# Minibinder variants against ribosomal protein uS15

The target is small ribosomal subunit protein uS15 from Pseudomonadota.

Target sequence: MSLSTEKKAAIVAEFGRDAKDTGSSEVQIALLTAQINHLQAHFAEHKKDHHGRRGLLRMVSRRRKLLDYLKRTDLALYQSTIARLGLRR

Starting binder: SEEKMQELKRLIDEVITLTASIRLLKKAYDAMGDNEEDKENKKMAKRMYEEYKKMKEETIEKIKELLAQ

All structures and outcomes described here are computed predictions, and none has been measured in an experiment.

## 1. Glutamate 14 to arginine

In the starting design, Glu14 on the binder's first helix forms a salt bridge with target Lys71 but lies near the like-charged target Asp68. With arginine here, predicted affinity decreases sharply, and the start remains the current lead.

The mutant has no reliable placement on the target, so contacts cannot explain the drop. Added positive charge may be costly in this background, where binder Arg10 already sits near target Lys71.

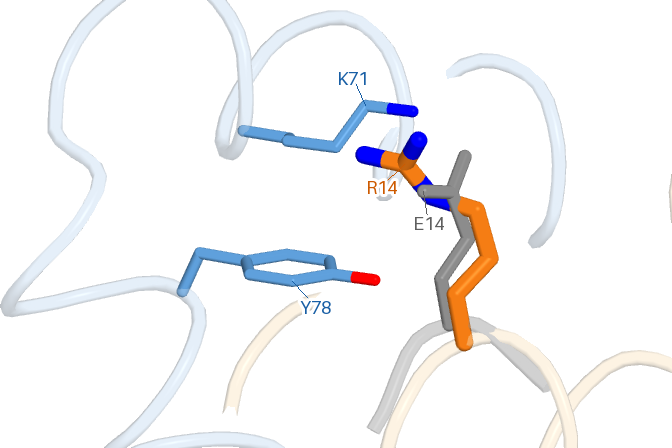
Glutamate 14 to arginine, overlaid on the earlier pose, with the old side chain gray, the new one orange, and target Lys71 and Tyr78 blue. Each close-up shows one of several predicted models, with close polar atoms joined by dashes; the discussion ignores those that don't recur across predictions.

## 2. Arginine 10 to glycine

Binder Arg10, in helix 1, rests against target Leu75, close to the positive target Lys71. The glycine mutant ranks higher and becomes the current lead.

Gly10 only grazes target Tyr78 and Gln79, and binder Met32 loses its contact with target Arg53. The gain probably comes from removing charge repulsion or bulk, since glycine offers little of its own.

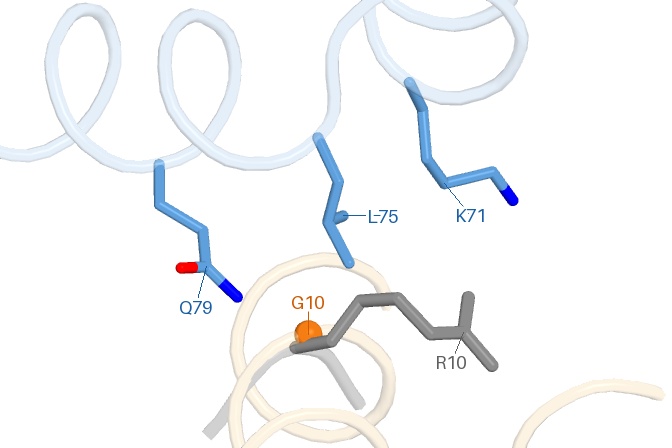
Arginine 10 to glycine, with target Lys71, Leu75 and Gln79.

## 3. Glutamine 6 to glutamate, leucine 24 to aspartate, lysine 26 to glutamate

Along binder helix 1, Gln6 brushes target Gln79, Leu24 lies against target Gln40, and Lys26 has no lasting partner. Computed binding is essentially unchanged, and the mutations are not kept.

Asp24 gains a salt bridge with target Arg63 and a backbone hydrogen bond with target Gln40, while the glutamates add no contacts. The polar gains may offset the lost leucine packing, but the individual effects cannot be separated.

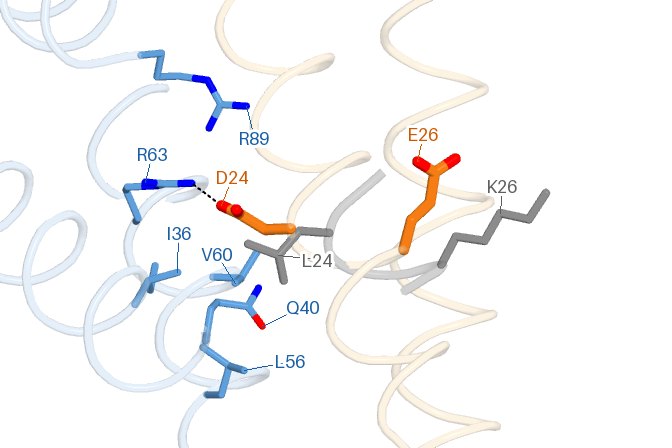
Leucine 24 to aspartate and lysine 26 to glutamate, with target residues including Gln40, Val60 and Arg63.

## 4. Serine 21 to aspartate

Ser21, in binder helix 1, makes only faint contact with target Val60, Arg63 and Arg64. Predicted affinity increases greatly with aspartate, and this mutant becomes the current lead.

Asp21 forms salt bridges with target Arg63 and Arg64 and sits against Val60. Binder Asp13 and Glu14 also pick up contacts with target Tyr78. A carboxylate that complements the neighboring arginines is the likely source of the gain.

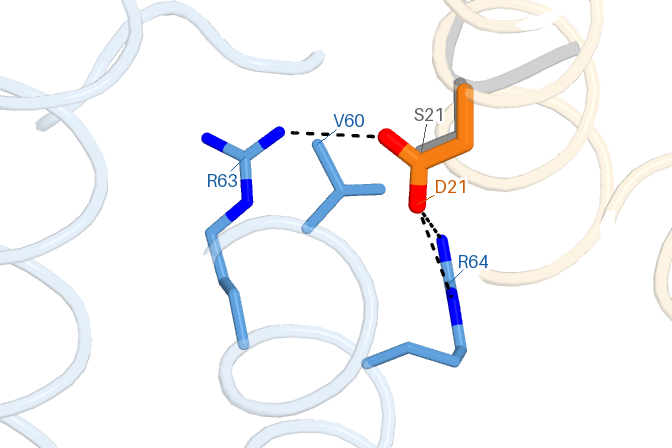
Serine 21 to aspartate, with target Val60, Arg63 and Arg64.

## 5. Lysine 9 to leucine, leucine 24 to tyrosine, methionine 48 to isoleucine

In helix 1, binder Lys9 skims target Gln79, and Leu24 contacts target Gln40, Leu56 and Val60. Binder Met48, in helix 2, covers target Leu57, Val60 and Ser61. The mutant is inferior by the score and is set aside.

Tyr24 keeps the same partners and Leu9 stays peripheral, but Ile48 hardly reaches target Leu57 and Ser61. The shorter, branched isoleucine may fill this patch poorly, though it is not tested alone.

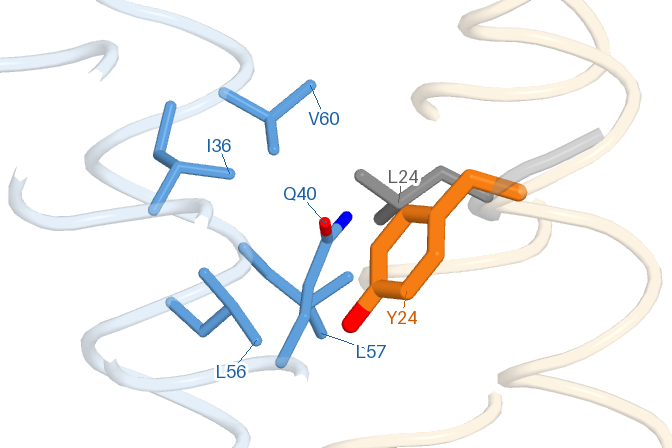
Leucine 24 to tyrosine, with target residues including Gln40, Leu56 and Val60.

## 6. Aspartate 21 to leucine

Binder Asp21 pairs with target Arg63 and Arg64 and touches Val60. With leucine, computed binding goes down steeply, so aspartate stays.

No dependable bound arrangement emerges for this mutant. Leucine is similar in size to aspartate but uncharged, which suggests that the site depends on negative charge.

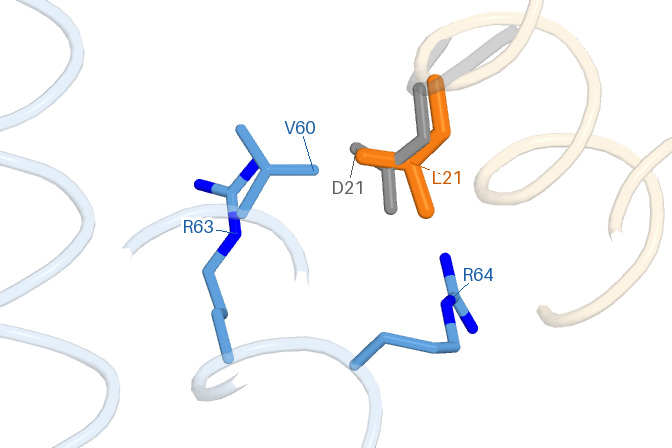
Aspartate 21 to leucine, overlaid on the earlier pose, with target Val60, Arg63 and Arg64.

## 7. Threonine 17 to serine

Thr17, midway along binder helix 1, hydrogen-bonds to target Arg64 and nestles against target Ile82 and Leu87. The serine mutant is expected to be a weaker binder and is not kept.

Ser17 retains the hydrogen bonds but loses Leu87, and binder Asp13 loses its salt bridge with target Arg88. In this background, threonine's methyl group may help seat the helix.

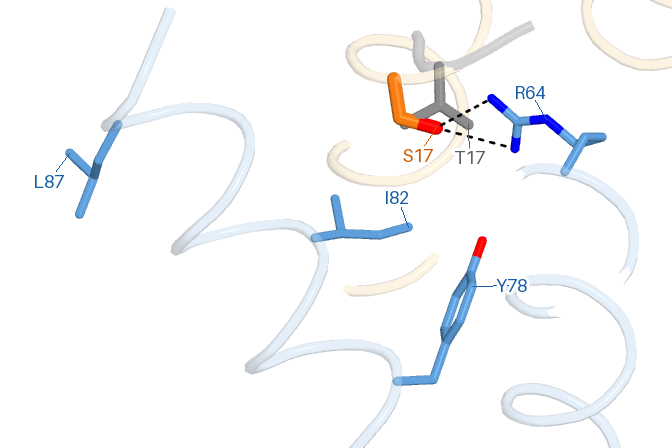
Threonine 17 to serine, with target Arg64, Tyr78, Ile82 and Leu87.

## 8. Threonine 17 to aspartate

The same binder threonine, which contacts target Arg64, Ile82 and Leu87, now becomes an acid. The mutant ranks about level with the current lead, which keeps Thr17.

Asp17 forms salt bridges with target Arg63, Arg64 and Arg89. It gives up Leu87, however, and binder Asp13 parts from target Tyr78, Ile82 and Arg88. The gains and losses plausibly cancel.

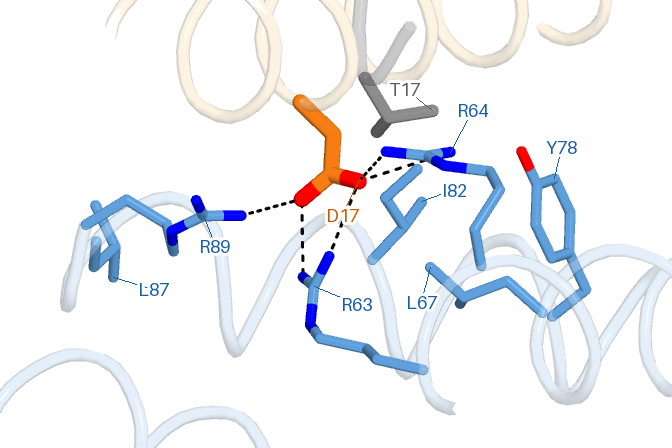
Threonine 17 to aspartate, with target residues including Arg63, Arg64, Ile82 and Arg89.

## 9. Threonine 17 to alanine, alanine 31 to serine, methionine 55 to arginine

Binder Thr17 hydrogen-bonds to target Arg64, which binder Met55 also contacts from helix 2. Ala31, at the end of binder helix 1, grazes target Arg53. Predicted affinity decreases by a large margin, and the current lead stands.

Ala17 loses the hydrogen bonds and most of the packing, while Ser31 hydrogen-bonds to target Arg53. Arg55 pairs with target Asp68 but brings positive charge beside target Arg64. Both the losses at position 17 and this repulsion could contribute.

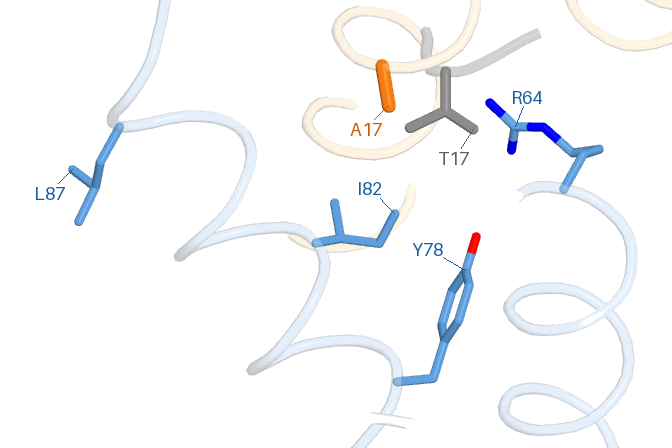
Threonine 17 to alanine, with target Arg64, Tyr78, Ile82 and Leu87.

## 10. Aspartate 38 to histidine

Asp38, early in binder helix 2, hydrogen-bonds to target His50. Computed binding holds steady with histidine, and the mutation is not carried forward.

His38 leans against His50 without the hydrogen bond. This edge of the interface seems to accept either kind of contact.

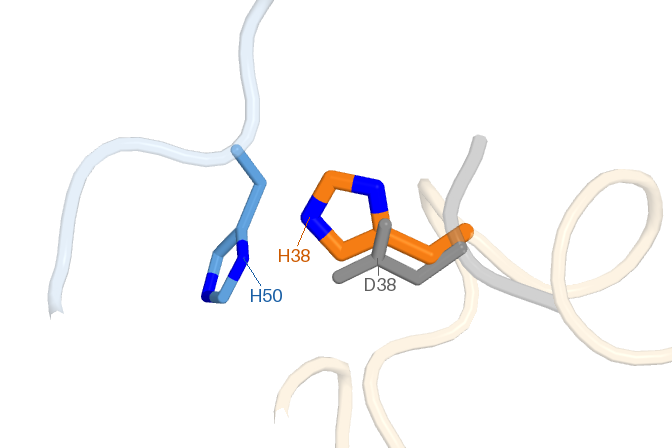
Aspartate 38 to histidine, with target His50.

## 11. Asparagine 41 to tryptophan

Binder Asn41, in helix 2, lies along target Arg54 and hydrogen-bonds to it. The tryptophan mutant ranks lower and is dropped.

Trp41 spreads over target Arg54, Leu57 and Arg58 but lacks the hydrogen bond. Binder Met44 also loses target Arg58, and binder Leu24 loses target Val60. The large ring may disturb its neighbors more than its own packing repays.

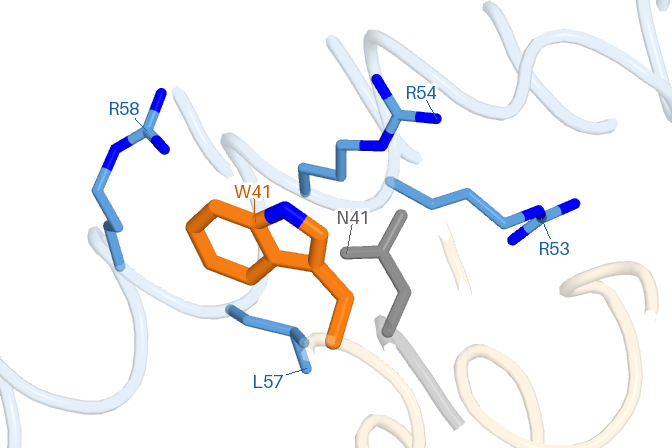
Asparagine 41 to tryptophan, with target Arg53, Arg54, Leu57 and Arg58.

## 12. Lysine 9 to glutamine, glutamate 40 to aspartate, tyrosine 52 to asparagine

Binder Lys9 and Glu40 lightly touch target Gln79 and Arg54, respectively, while Tyr52 in helix 2 rests on target Arg64. Computed binding goes down, leaving the current lead in place.

Gln9 has no consistent contact, Asp40 remains marginal, and Asn52 scarcely reaches Arg64. Binder Asp13 also loses target Tyr78 and Arg88. Removing the aromatic ring is a plausible cause, although no mutant isolates it.

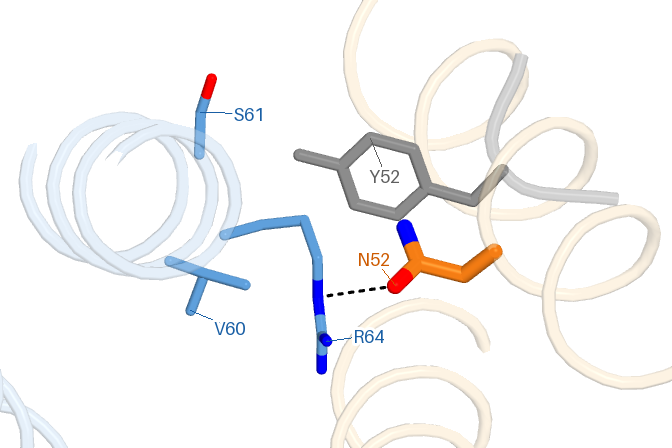
Tyrosine 52 to asparagine, with target Val60, Ser61 and Arg64.

## 13. Glutamate 14 to arginine, isoleucine 16 to leucine, tyrosine 52 to phenylalanine

Binder Glu14 pairs with target Lys71 near target Asp68, binder Ile16 contacts target Arg88, and binder Tyr52 contacts target Arg64. The mutant is superior by the score and becomes the current lead, with all three mutations.

Arg14 forms a salt bridge with target Asp68 and keeps contact with Lys71 and Tyr78, despite nearing the positive Arg64. Leu16 stays on target Arg88, and Phe52 adds target Val60. Arginine 14 alone ranks far lower in mutant 1, so its effect appears to depend on context, perhaps the removal of binder Arg10 or anchoring by binder Asp21. The gain cannot be assigned to any one mutation.

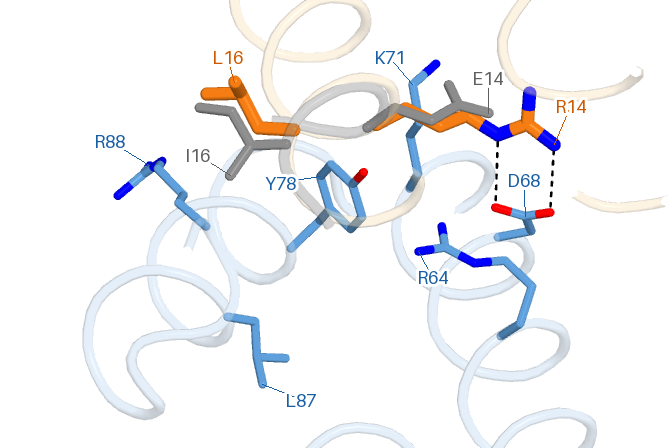
Glutamate 14 to arginine and isoleucine 16 to leucine, with target residues including Asp68, Lys71 and Arg88.

## 14. Arginine 14 to lysine, threonine 17 to serine, phenylalanine 52 to tyrosine

Binder Arg14 pairs with target Asp68, Thr17 contacts target Arg64, Ile82 and Leu87, and Phe52 covers target Val60 and Arg64. Predicted affinity is about the same, and the current lead is retained.

Lys14 preserves the salt bridge and Ser17 the hydrogen bonds to target Arg64. Ser17 loses target Ile82, which binder Asp13 picks up, and Tyr52 loses target Val60. Such compensation may explain why serine is tolerated here, unlike in mutant 7.

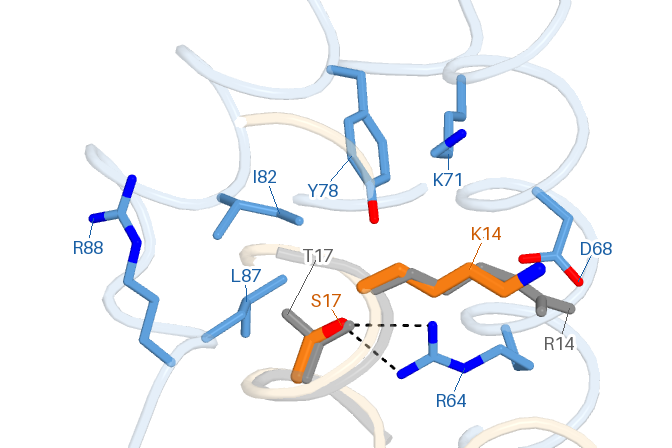
Threonine 17 to serine and arginine 14 to lysine, with target residues including Arg64, Asp68, Ile82 and Leu87.

## 15. Alanine 20 to tryptophan

Ala20, in binder helix 1, just reaches Leu87 and Arg89 in the target's C-terminal tail. Tryptophan is expected to give a weaker binder, so alanine stays.

Trp20 lies against target Arg89, and binder Leu24 gains target Leu56. These added contacts do not explain the decline.

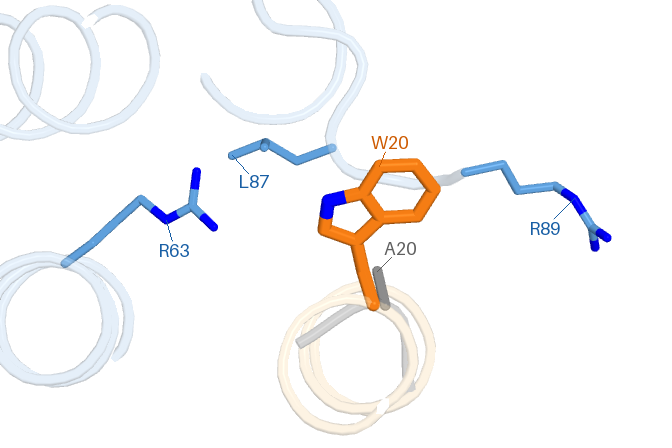
Alanine 20 to tryptophan, with target Arg63, Leu87 and Arg89.

## 16. Glycine 10 to phenylalanine, glutamate 37 to leucine, asparagine 41 to isoleucine

Binder Gly10 skims target Lys71, Leu75, Tyr78 and Gln79. In binder helix 2, Glu37 brushes target His50 and His51, and Asn41 hydrogen-bonds to target Arg54. The mutant ranks far lower and is discarded.

Phe10 finds no stable partner, binder Leu37 meets target Asn37, and Ile41 meets target Gln40. Binder Arg14 loses target Lys71 and Tyr78. The changed partners suggest that the whole binder shifts, though which mutation drives this is unclear.

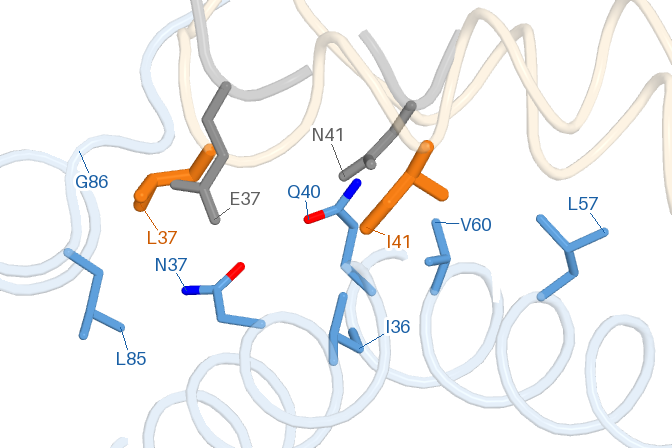
Asparagine 41 to isoleucine and glutamate 37 to leucine, with the earlier binder overlaid on the new pose and target residues including Ile36, Asn37 and Gln40.

## What the predictions favor

The best design overall is mutant 13: SEEKMQELKGLIDRVLTLTADIRLLKKAYDAMGDNEEDKENKKMAKRMYEEFKKMKEETIEKIKELLAQ

It carries Gly10, Arg14, Leu16, Asp21 and Phe52. Its predicted affinity is far above that of the start, and its interface is modelled with confidence.

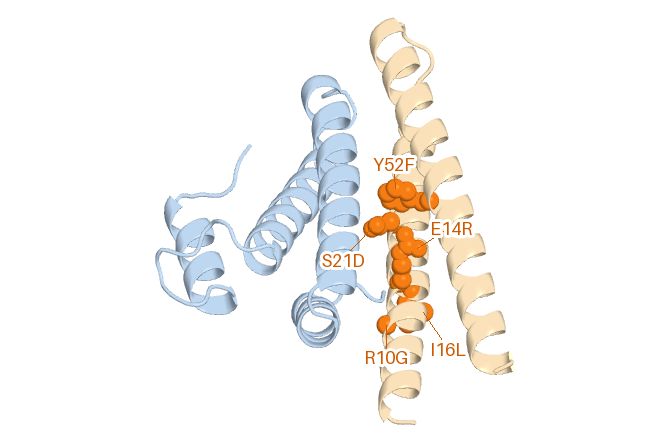
The final complex, with the target pale blue, the binder pale orange, and side chains that differ from the start as orange spheres.

On binder helix 1, the predictions most clearly favor aspartate at position 21, facing target Arg63 and Arg64. Position 17 suits threonine, which combines hydrogen bonding with nonpolar packing; aspartate ranks similarly, while serine is tolerated only in combination. Glycine is preferred to arginine at position 10. A positive residue at 14 can pair with target Asp68, but only in a supportive background.

On binder helix 2, the favored designs keep hydrogen-bonding Asn41 against target Arg54. Combined mutants also suggest keeping methionine at 48 over target Leu57 and Val60, and an aromatic ring at 52 against target Arg64.

The predictions disfavor leucine at 21, tryptophan at 20 or 41, and, less certainly, alanine at 17 or arginine at 55. Overall, they favor matched charges and close-fitting side chains over added bulk.